The target is an NADPH-dependent FMN reductase-like domain-containing protein.

Target sequence: MITVISGTNRKDSVTLAYAQHYVEALRAAGEGAQLLDLSEVSLAGLQREMYSPDTMDAAWRTLQETYILGAQKMVFISPEYNGSYPGVLKLFIDGISVNNYKQNFSGKIVALVGISSGRAGNLRGMDHLGDCLAHMGAWVLPNRTPVSLADQHLEDRILTDAPTVEELKKQIQQLITA

Starting minibinder: MREFIEEIIERIDEIDEARALLAMYELYEDLAAAGYDNEYAQRLRRVTIRRMRRMAEAGGGSEEIRRLLRRLR

Predicted structure:
């Protein structure tokens, strides 16, 4: 099972459109794939008591069990927010870290896709996120795929830009065989 | 009148886009064959065909695209 994470809580985001493409491309290649859309994650569990497995929010435990613990490979598709990845993504990582810490990311193969409306493709955000995941024991693919001007490559939320499709296809093939 | 180099670049871009549109339609076919003929797959098909028709109407596209469009009537 491969979990693709849309790393923003913005509804109907450009990031989500790319995550949907990634999931469907994995499925077309014969892989079991699922989508975790952070716009559907409640932040109500971010309380002073969140730092113990005994007090972890039940909805967050369910998300961890469904999308994180059983995934052998993961894809983080992250927009650029203030020169980095979004705070909601870090809060999610922190919120699940209190339970089954090593089983969350340790030993898992992880691919990173950077989404930017500008030219930089969220290179810095992918580096920050990559360092975080590597600290938690993940094996981050060297091919970190930046997507510049990401909103301009979509028609009706479908990715139509040939170079971008090919770069994602290359990363998908590397992820599958890793 | 355009320079020869500019015309070559435009033809390369058209070839690349035609190749990409065929790959997008193949993605749709693979999804449908695997049982994923859902709302996303239907949108993918619609967008891909619309872009193929746009390309063909502008005098572009490969013979493969034109053959595909005739089959999809």

None of these binders has been made or assayed; all structures and binding effects are computed predictions.

The first mutant changes binder leucine 31 to serine, leucine 44 to proline and arginine 54 to leucine. Leu31 rests on target Glu24 and Ala28, Leu44 on target Ile158, and Arg54 forms a salt bridge with target Glu155. Binding drops sharply, per the model. No reliable pose emerges, plausibly because serine offers less packing surface, proline disrupts helix 3 and a charge pair is lost. The starting design remains the parent, the best design so far, on which the next mutant is built.

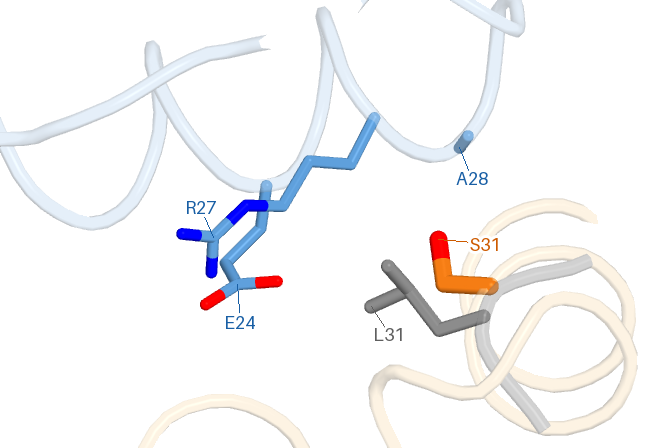
Leucine 31 to serine on the parent's pose, with the old side chain gray, the new one orange and target Glu24, Arg27 and Ala28 blue. Throughout, dashed lines are the polar contacts of just the one model drawn; some don't hold up in repeat predictions, and the text doesn't count them.

Next, aspartate 30 goes to glutamate, tyrosine 36 to histidine and tyrosine 40 to aspartate. Asp30 touches target Ala28, Tyr36 lies against target Arg27, and Tyr40 spans target Gln20, His21, Glu24 and Ile158. Predicted binding, given these mutations, falls steeply. The model cannot place the mutant with confidence. Replacing a broad ring with a short acid beside target Glu24 is a likely cause, though it is not tested alone.

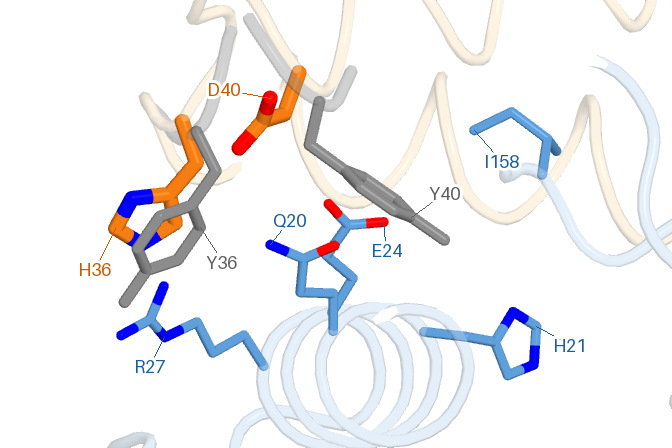
Tyrosine 40 to aspartate and tyrosine 36 to histidine, with target Gln20, His21, Glu24, Arg27 and Ile158.

Another mutant takes alanine 34 to asparagine, aspartate 37 to asparagine and valine 47 to leucine. Of the three, only Val47 has steady contacts, with target Glu155, Asp156 and Ile158. Engineered into the parent, the mutations tighten predicted binding, and all are carried forward. Asn34 hydrogen-bonds to the backbone of target Arg27 and Ala28, which alanine's methyl group cannot do. Leu47 lies against target Glu155 and Ile158, while Asn37 finds no steady partner. Binder Arg43 no longer sits near the like charge of target Arg157, although binder Leu44 and Arg51 lose some packing. The new hydrogen bonds and leucine's longer reach may both contribute.

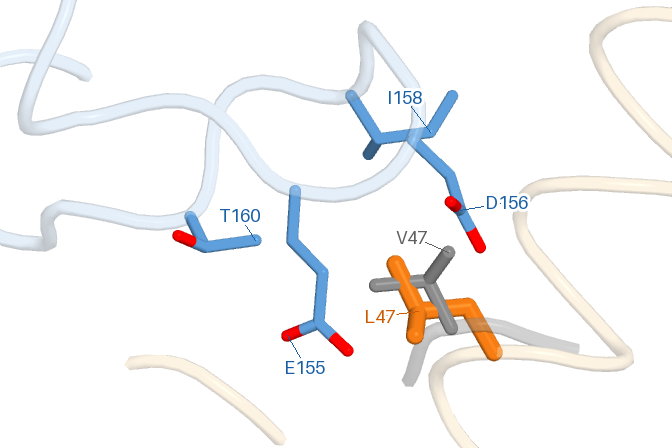
Valine 47 to leucine, with target Glu155, Asp156, Ile158 and Thr160.

Alanine 18 to proline, asparagine 34 to alanine and isoleucine 49 to valine follow. Only Asn34 engages the target, through its hydrogen bonds to the backbone. The predicted verdict is much worse. With no dependable pose, the cause could be the loss of those bonds, a proline in helix 2, or both.

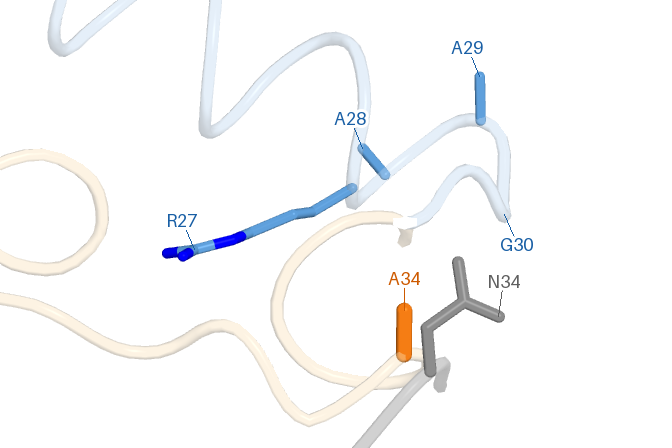
Asparagine 34 to alanine on the parent's pose, with target Arg27, Ala28, Ala29 and Gly30.

Methionine 52 to leucine is tried alone, at a helix 3 position with no lasting target contact. Binding rises greatly, per the model, and this mutant becomes the parent. Leu52 has no steady partner on the target either. Binder Leu44 regains target Ile158, while Ala20 loses its packing against target Ala162 and Asn34 its bond to target Arg27. These shifts do not explain so large a gain; leucine, less flexible than methionine, may steady the binder's own fold.

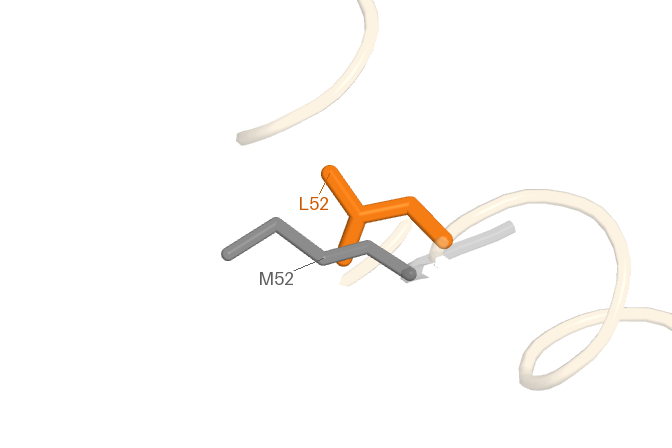
Methionine 52 to leucine, with no target residue near enough to draw.

Tyrosine 40 to lysine is paired with arginine 43 to isoleucine. Tyr40 covers target Gln20, His21, Glu24 and Ile158, and Arg43 leans on target Asp156 and Ile158. With this pair, computed binding drops far below the parent's, and no trustworthy pose is found. Lysine might complement target Glu24 in charge, but like aspartate it lacks a flat ring. Shape may therefore matter most at position 40, though the loss of Arg43 could also be responsible.

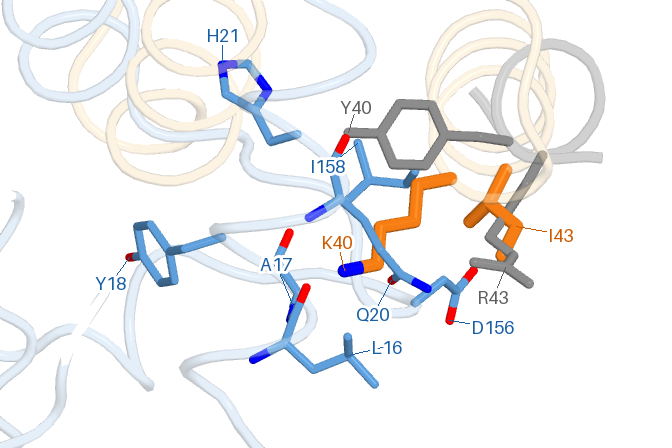
Tyrosine 40 to lysine and arginine 43 to isoleucine on the parent's pose, with target residues including Gln20, His21, Asp156 and Ile158.

Leucine 31 to valine comes with arginine 51 to lysine. Leu31 sits against target Glu24, Arg27 and Ala28; Arg51 pairs with target Glu155 and both touches and hydrogen-bonds to target Thr160. Built into the parent, the mutations greatly loosen predicted binding. The pose becomes uncertain. Both replacements keep their chemical class but are shorter, and lysine has fewer hydrogen-bond donors, so reach and geometry probably matter at one or both sites.

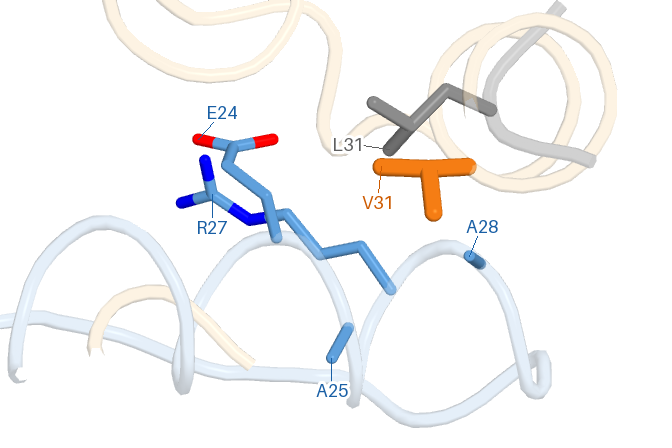
Leucine 31 to valine on the parent's pose, with target Glu24, Ala25, Arg27 and Ala28.

The next mutant combines alanine 23 to asparagine, aspartate 30 to proline and arginine 54 to glutamate. Asp30 rests on target Ala28, while Ala23 and Arg54 only graze target Val165 and Glu155, respectively. The model's call is far worse. It finds no convincing pose; proline may distort helix 2, and the new glutamate may repel target Glu155.

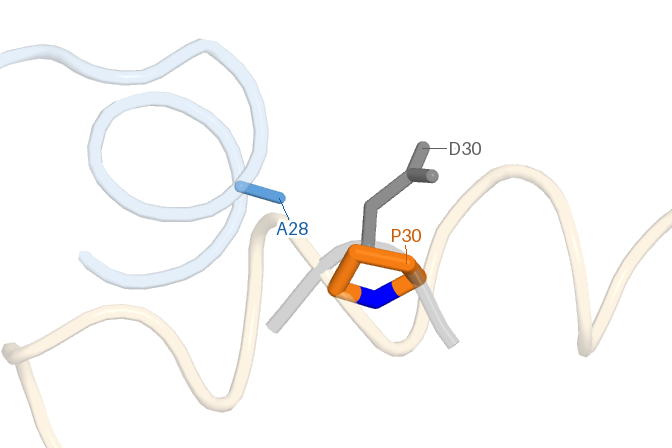
Aspartate 30 to proline on the parent's pose, with target Ala28.

Alanine 33 to glutamate, alanine 41 to valine and leucine 47 to valine are tried together. Neither alanine has a steady target contact, whereas Leu47 meets target Glu155 and Ile158. Binding drops, per the model. Val47 keeps both partners and the other two positions gain none, so the contacts alone do not explain the decline. The shorter valine may fill the same site less snugly.

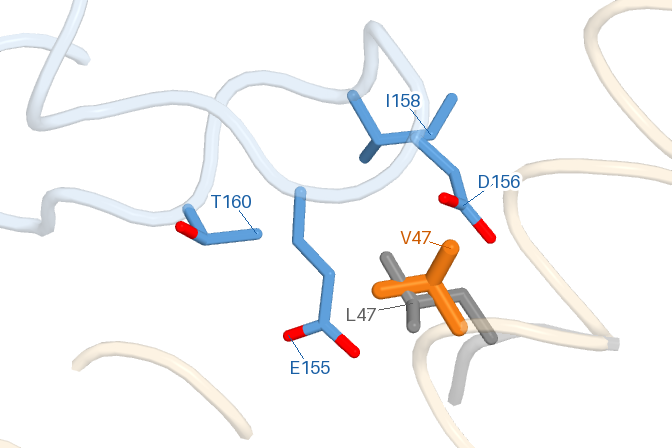
Leucine 47 to valine, with target Glu155, Asp156, Ile158 and Thr160.

Asparagine 34 to lysine is joined by leucine 47 to tyrosine and arginine 54 to tyrosine. Asn34 bonds to the backbone of target Ala28, Leu47 lies on target Glu155 and Ile158, and Arg54 brushes that same glutamate. Predicted binding, given these changes, falls a long way. No pose is well supported. A lost hydrogen bond and two bulky rings beside the target's loop are possible causes that cannot be separated here.

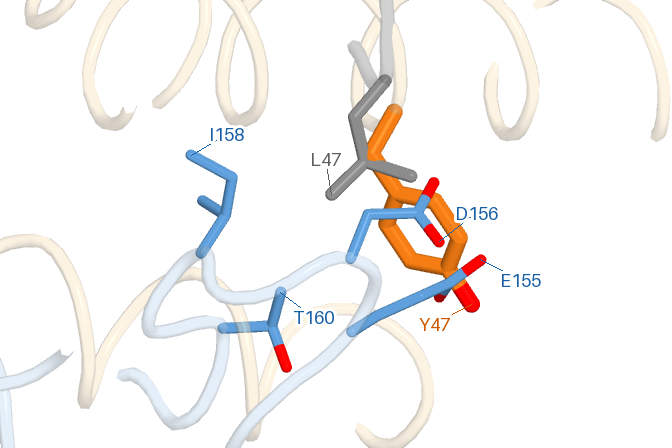
Leucine 47 to tyrosine on the parent's pose, with target Glu155, Asp156, Ile158 and Thr160.

Leucine 47 to tyrosine now appears with alanine 20 to methionine and arginine 50 to asparagine. Leu47 contacts target Glu155 and Ile158, Ala20 skims target Thr160 and Ala162, and Arg50 forms salt bridges with target Glu155 and Asp156. Introduced into the parent, the set weakens modelled binding severely. Met20 settles against target Thr160 and Ala162, and Tyr47 hydrogen-bonds to target Glu155. However, Asn50 has no steady partner, and binder Met24 and Arg51 lose their packing on target Thr160. The added contacts apparently cannot repay the lost salt bridges and disturbed neighbours.

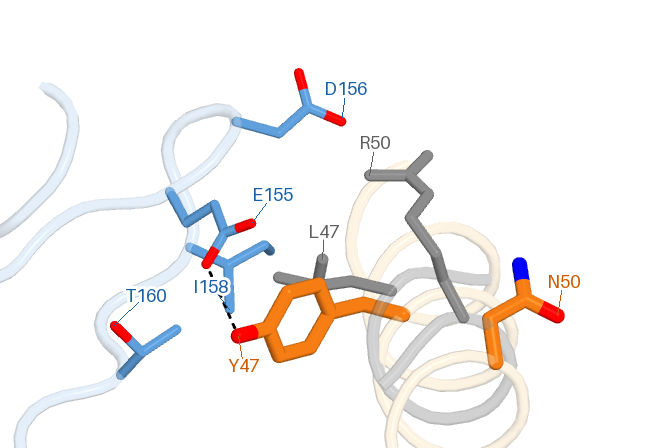
Leucine 47 to tyrosine and arginine 50 to asparagine, with target Glu155, Asp156, Ile158 and Thr160.

Aspartate 30 to alanine and arginine 50 to histidine alter, respectively, the contact with target Ala28 and the salt bridges to target Glu155 and Asp156. The prediction is much worse. The binder has no settled placement. Histidine, shorter than arginine and mostly neutral, is probably a poor partner for the two acids, though the change at position 30 may share the blame.

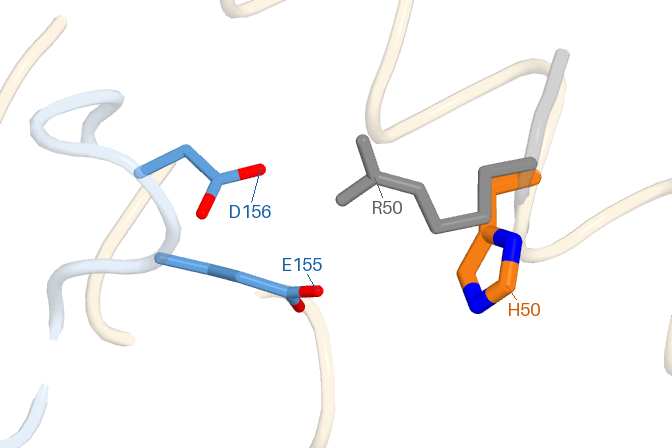
Arginine 50 to histidine on the parent's pose, with target Glu155 and Asp156.

Tried next are asparagine 34 to alanine, leucine 47 to valine and arginine 71 to phenylalanine. Asn34 bonds to target Ala28 and Leu47 touches target Glu155 and Ile158, while Arg71, in helix 4, has no steady target contact. Binding drops heavily, per the model, and the pose is unresolved. Two of the mutations reverse changes from an earlier improvement, which suggests that Asn34, Leu47 or both are useful.

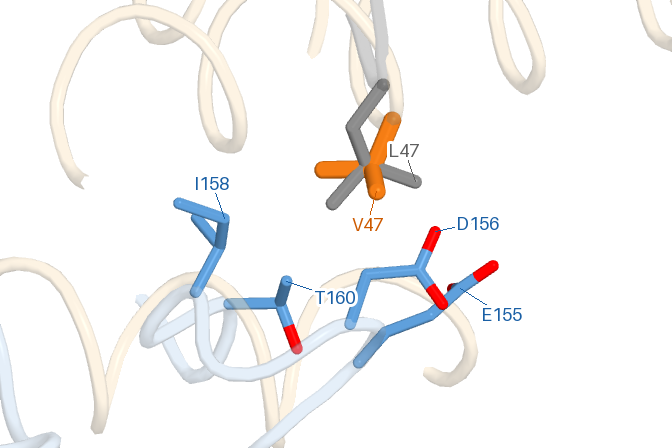
Leucine 47 to valine on the parent's pose, with target Glu155, Asp156, Ile158 and Thr160.

Another mutant takes aspartate 13 to proline, arginine 43 to serine and arginine 54 to lysine. Asp13 lies in a loop without steady target contact, Arg43 rests on target Asp156 and Ile158, and Arg54 just reaches target Glu155. Computed binding of this mutant declines. Ser43 retains only target Ile158, which binder Leu44 now loses, and neither Pro13 nor Lys54 engages the target. Thinner coverage of the target's loop is a reasonable explanation.

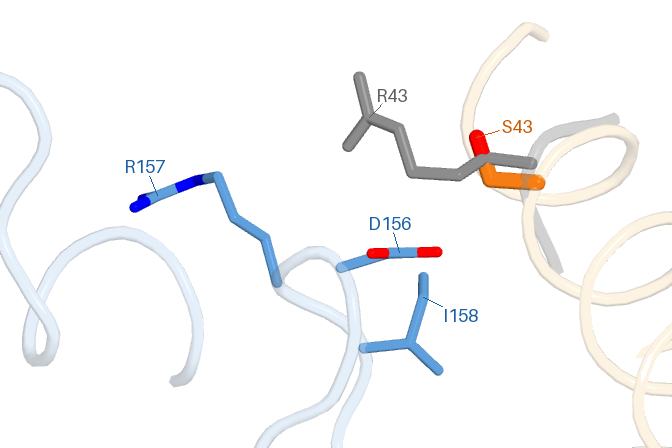
Arginine 43 to serine, with target Asp156, Arg157 and Ile158.

Glutamate 6 to arginine, in helix 1, accompanies methionine 55 to tyrosine, in helix 3. Neither original residue consistently touches the target. Engineered into the parent, the pair tightens predicted binding, and both are kept. The new side chains also lack steady target contacts, but the interface shifts. Binder Ala23 gains target Ala162, Met24 gains target Ile158, and Arg43 hydrogen-bonds to the backbone of target Asp156. Meanwhile Tyr40 loses target His21, Arg50 its bridge to target Glu155, and Arg51 its packing on target Thr160. The benefit seems indirect, perhaps from adjusted helix packing or a more positive binder facing an acidic site; neither mutation can be credited alone.

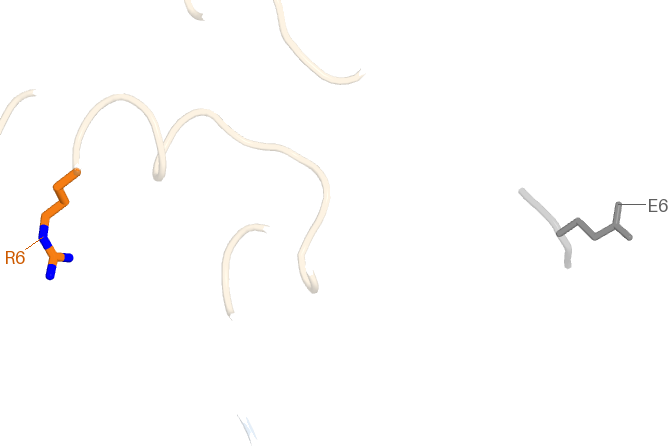
Glutamate 6 to arginine, with the old binder laid onto the new pose and no target residue near enough to draw.

Arginine 50 to tyrosine is a single mutation at a residue that now forms a salt bridge with target Asp156. The computed verdict is far worse. No credible pose remains. This isolates position 50 and agrees with the asparagine and histidine mutants: the site appears to need a long, positively charged side chain.

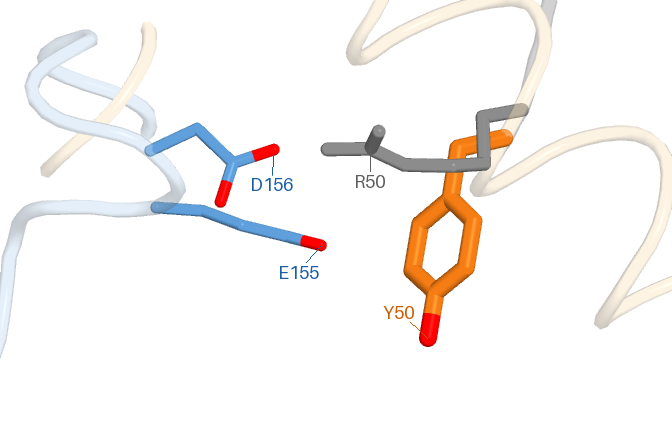
Arginine 50 to tyrosine on the parent's pose, with target Glu155 and Asp156.

Arginine 51 to tyrosine is also tried alone. Arg51 lies along target Glu155 and pairs with its charge. Binding drops, per the model. Tyr51 still touches that glutamate and hydrogen-bonds to it. Binder Ala20 and Tyr40 gain packing, but Ala23, Met24 and Leu27 lose some, and Arg43 nears the like charge of target Arg157. A neutral hydrogen bond seems an incomplete substitute for the salt bridge, and the ring may unsettle helix 2.

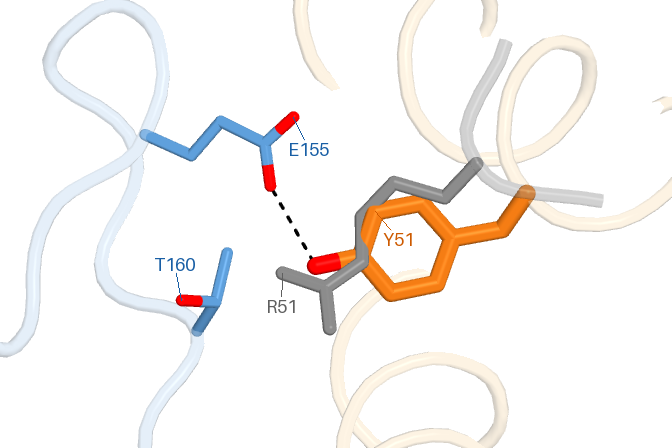
Arginine 51 to tyrosine, with target Glu155 and Thr160.

Leucine 47 to valine is made by itself, where Leu47 rests on target Glu155 and Ile158. Predicted binding, given this mutation, falls. Val47 touches both residues as well as target Asp156, and binder Arg50 regains its bridge to target Glu155, but Arg43 loses its bond to the backbone of target Asp156. Leucine is thus favored over valine in its own right, perhaps because it fits more closely or because a beta-branched residue suits the helix less well.

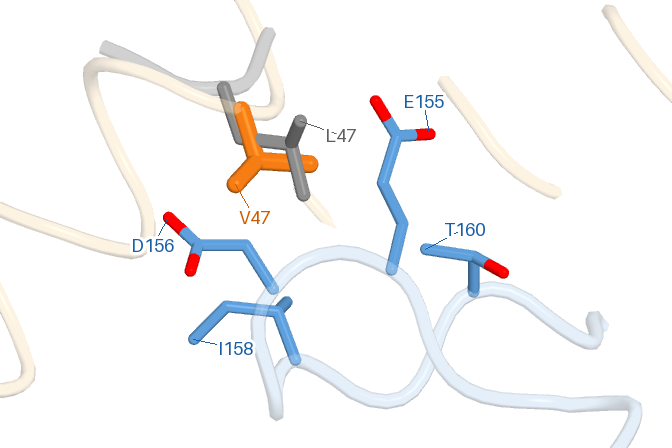
Leucine 47 to valine, with target Glu155, Asp156, Ile158 and Thr160.

The best design overall is the standing parent, which carries glutamate 6 to arginine, alanine 34 to asparagine, aspartate 37 to asparagine, valine 47 to leucine, methionine 52 to leucine and methionine 55 to tyrosine. It is predicted to bind far better than the starting design, with a confidently modelled interface.

Final sequence: MREFIREIIERIDEIDEARALLAMYELYEDLAANGYNNEYAQRLRRLTIRRLRRYAEAGGGSEEIRRLLRRLR

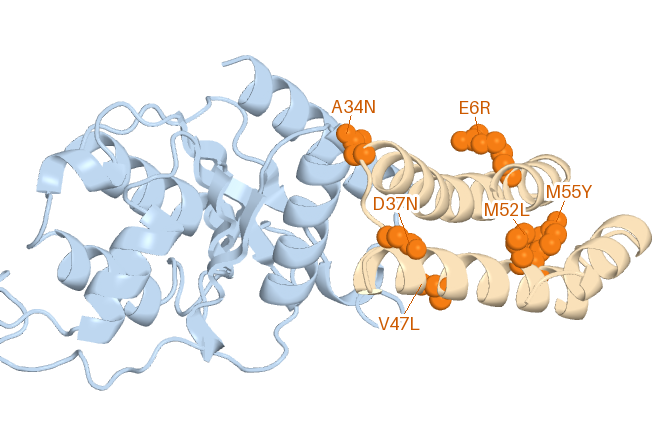
The final complex, with the target pale blue, the binder pale orange and side chains that differ from the start as orange spheres.

The predictions favor a binder whose helix 3 meets the target's acidic loop with long, positive side chains: Arg50 for target Asp156, Arg51 and Arg54 for target Glu155, and Arg43 for the loop's backbone. Between them, leucines at 44 and 47 cover target Ile158. Single mutations support Arg50, Arg51 and Leu47 directly, with the largest predicted loss at position 50.

Against the target helix running from Gln20 to Ala28, the favored binder offers an aromatic ring at 40, a leucine at 31 and an asparagine at 34 that bonds to the backbone, although this evidence comes from combined mutations. Outside the contact surface, the predictions reward leucine at 52 and the pairing of Arg6 with Tyr55. They disfavor mutants that put proline in the contacting helices, remove the charge at 50 or 51, shorten the packing side chains, or place valine or tyrosine at 47, even when new contacts appear.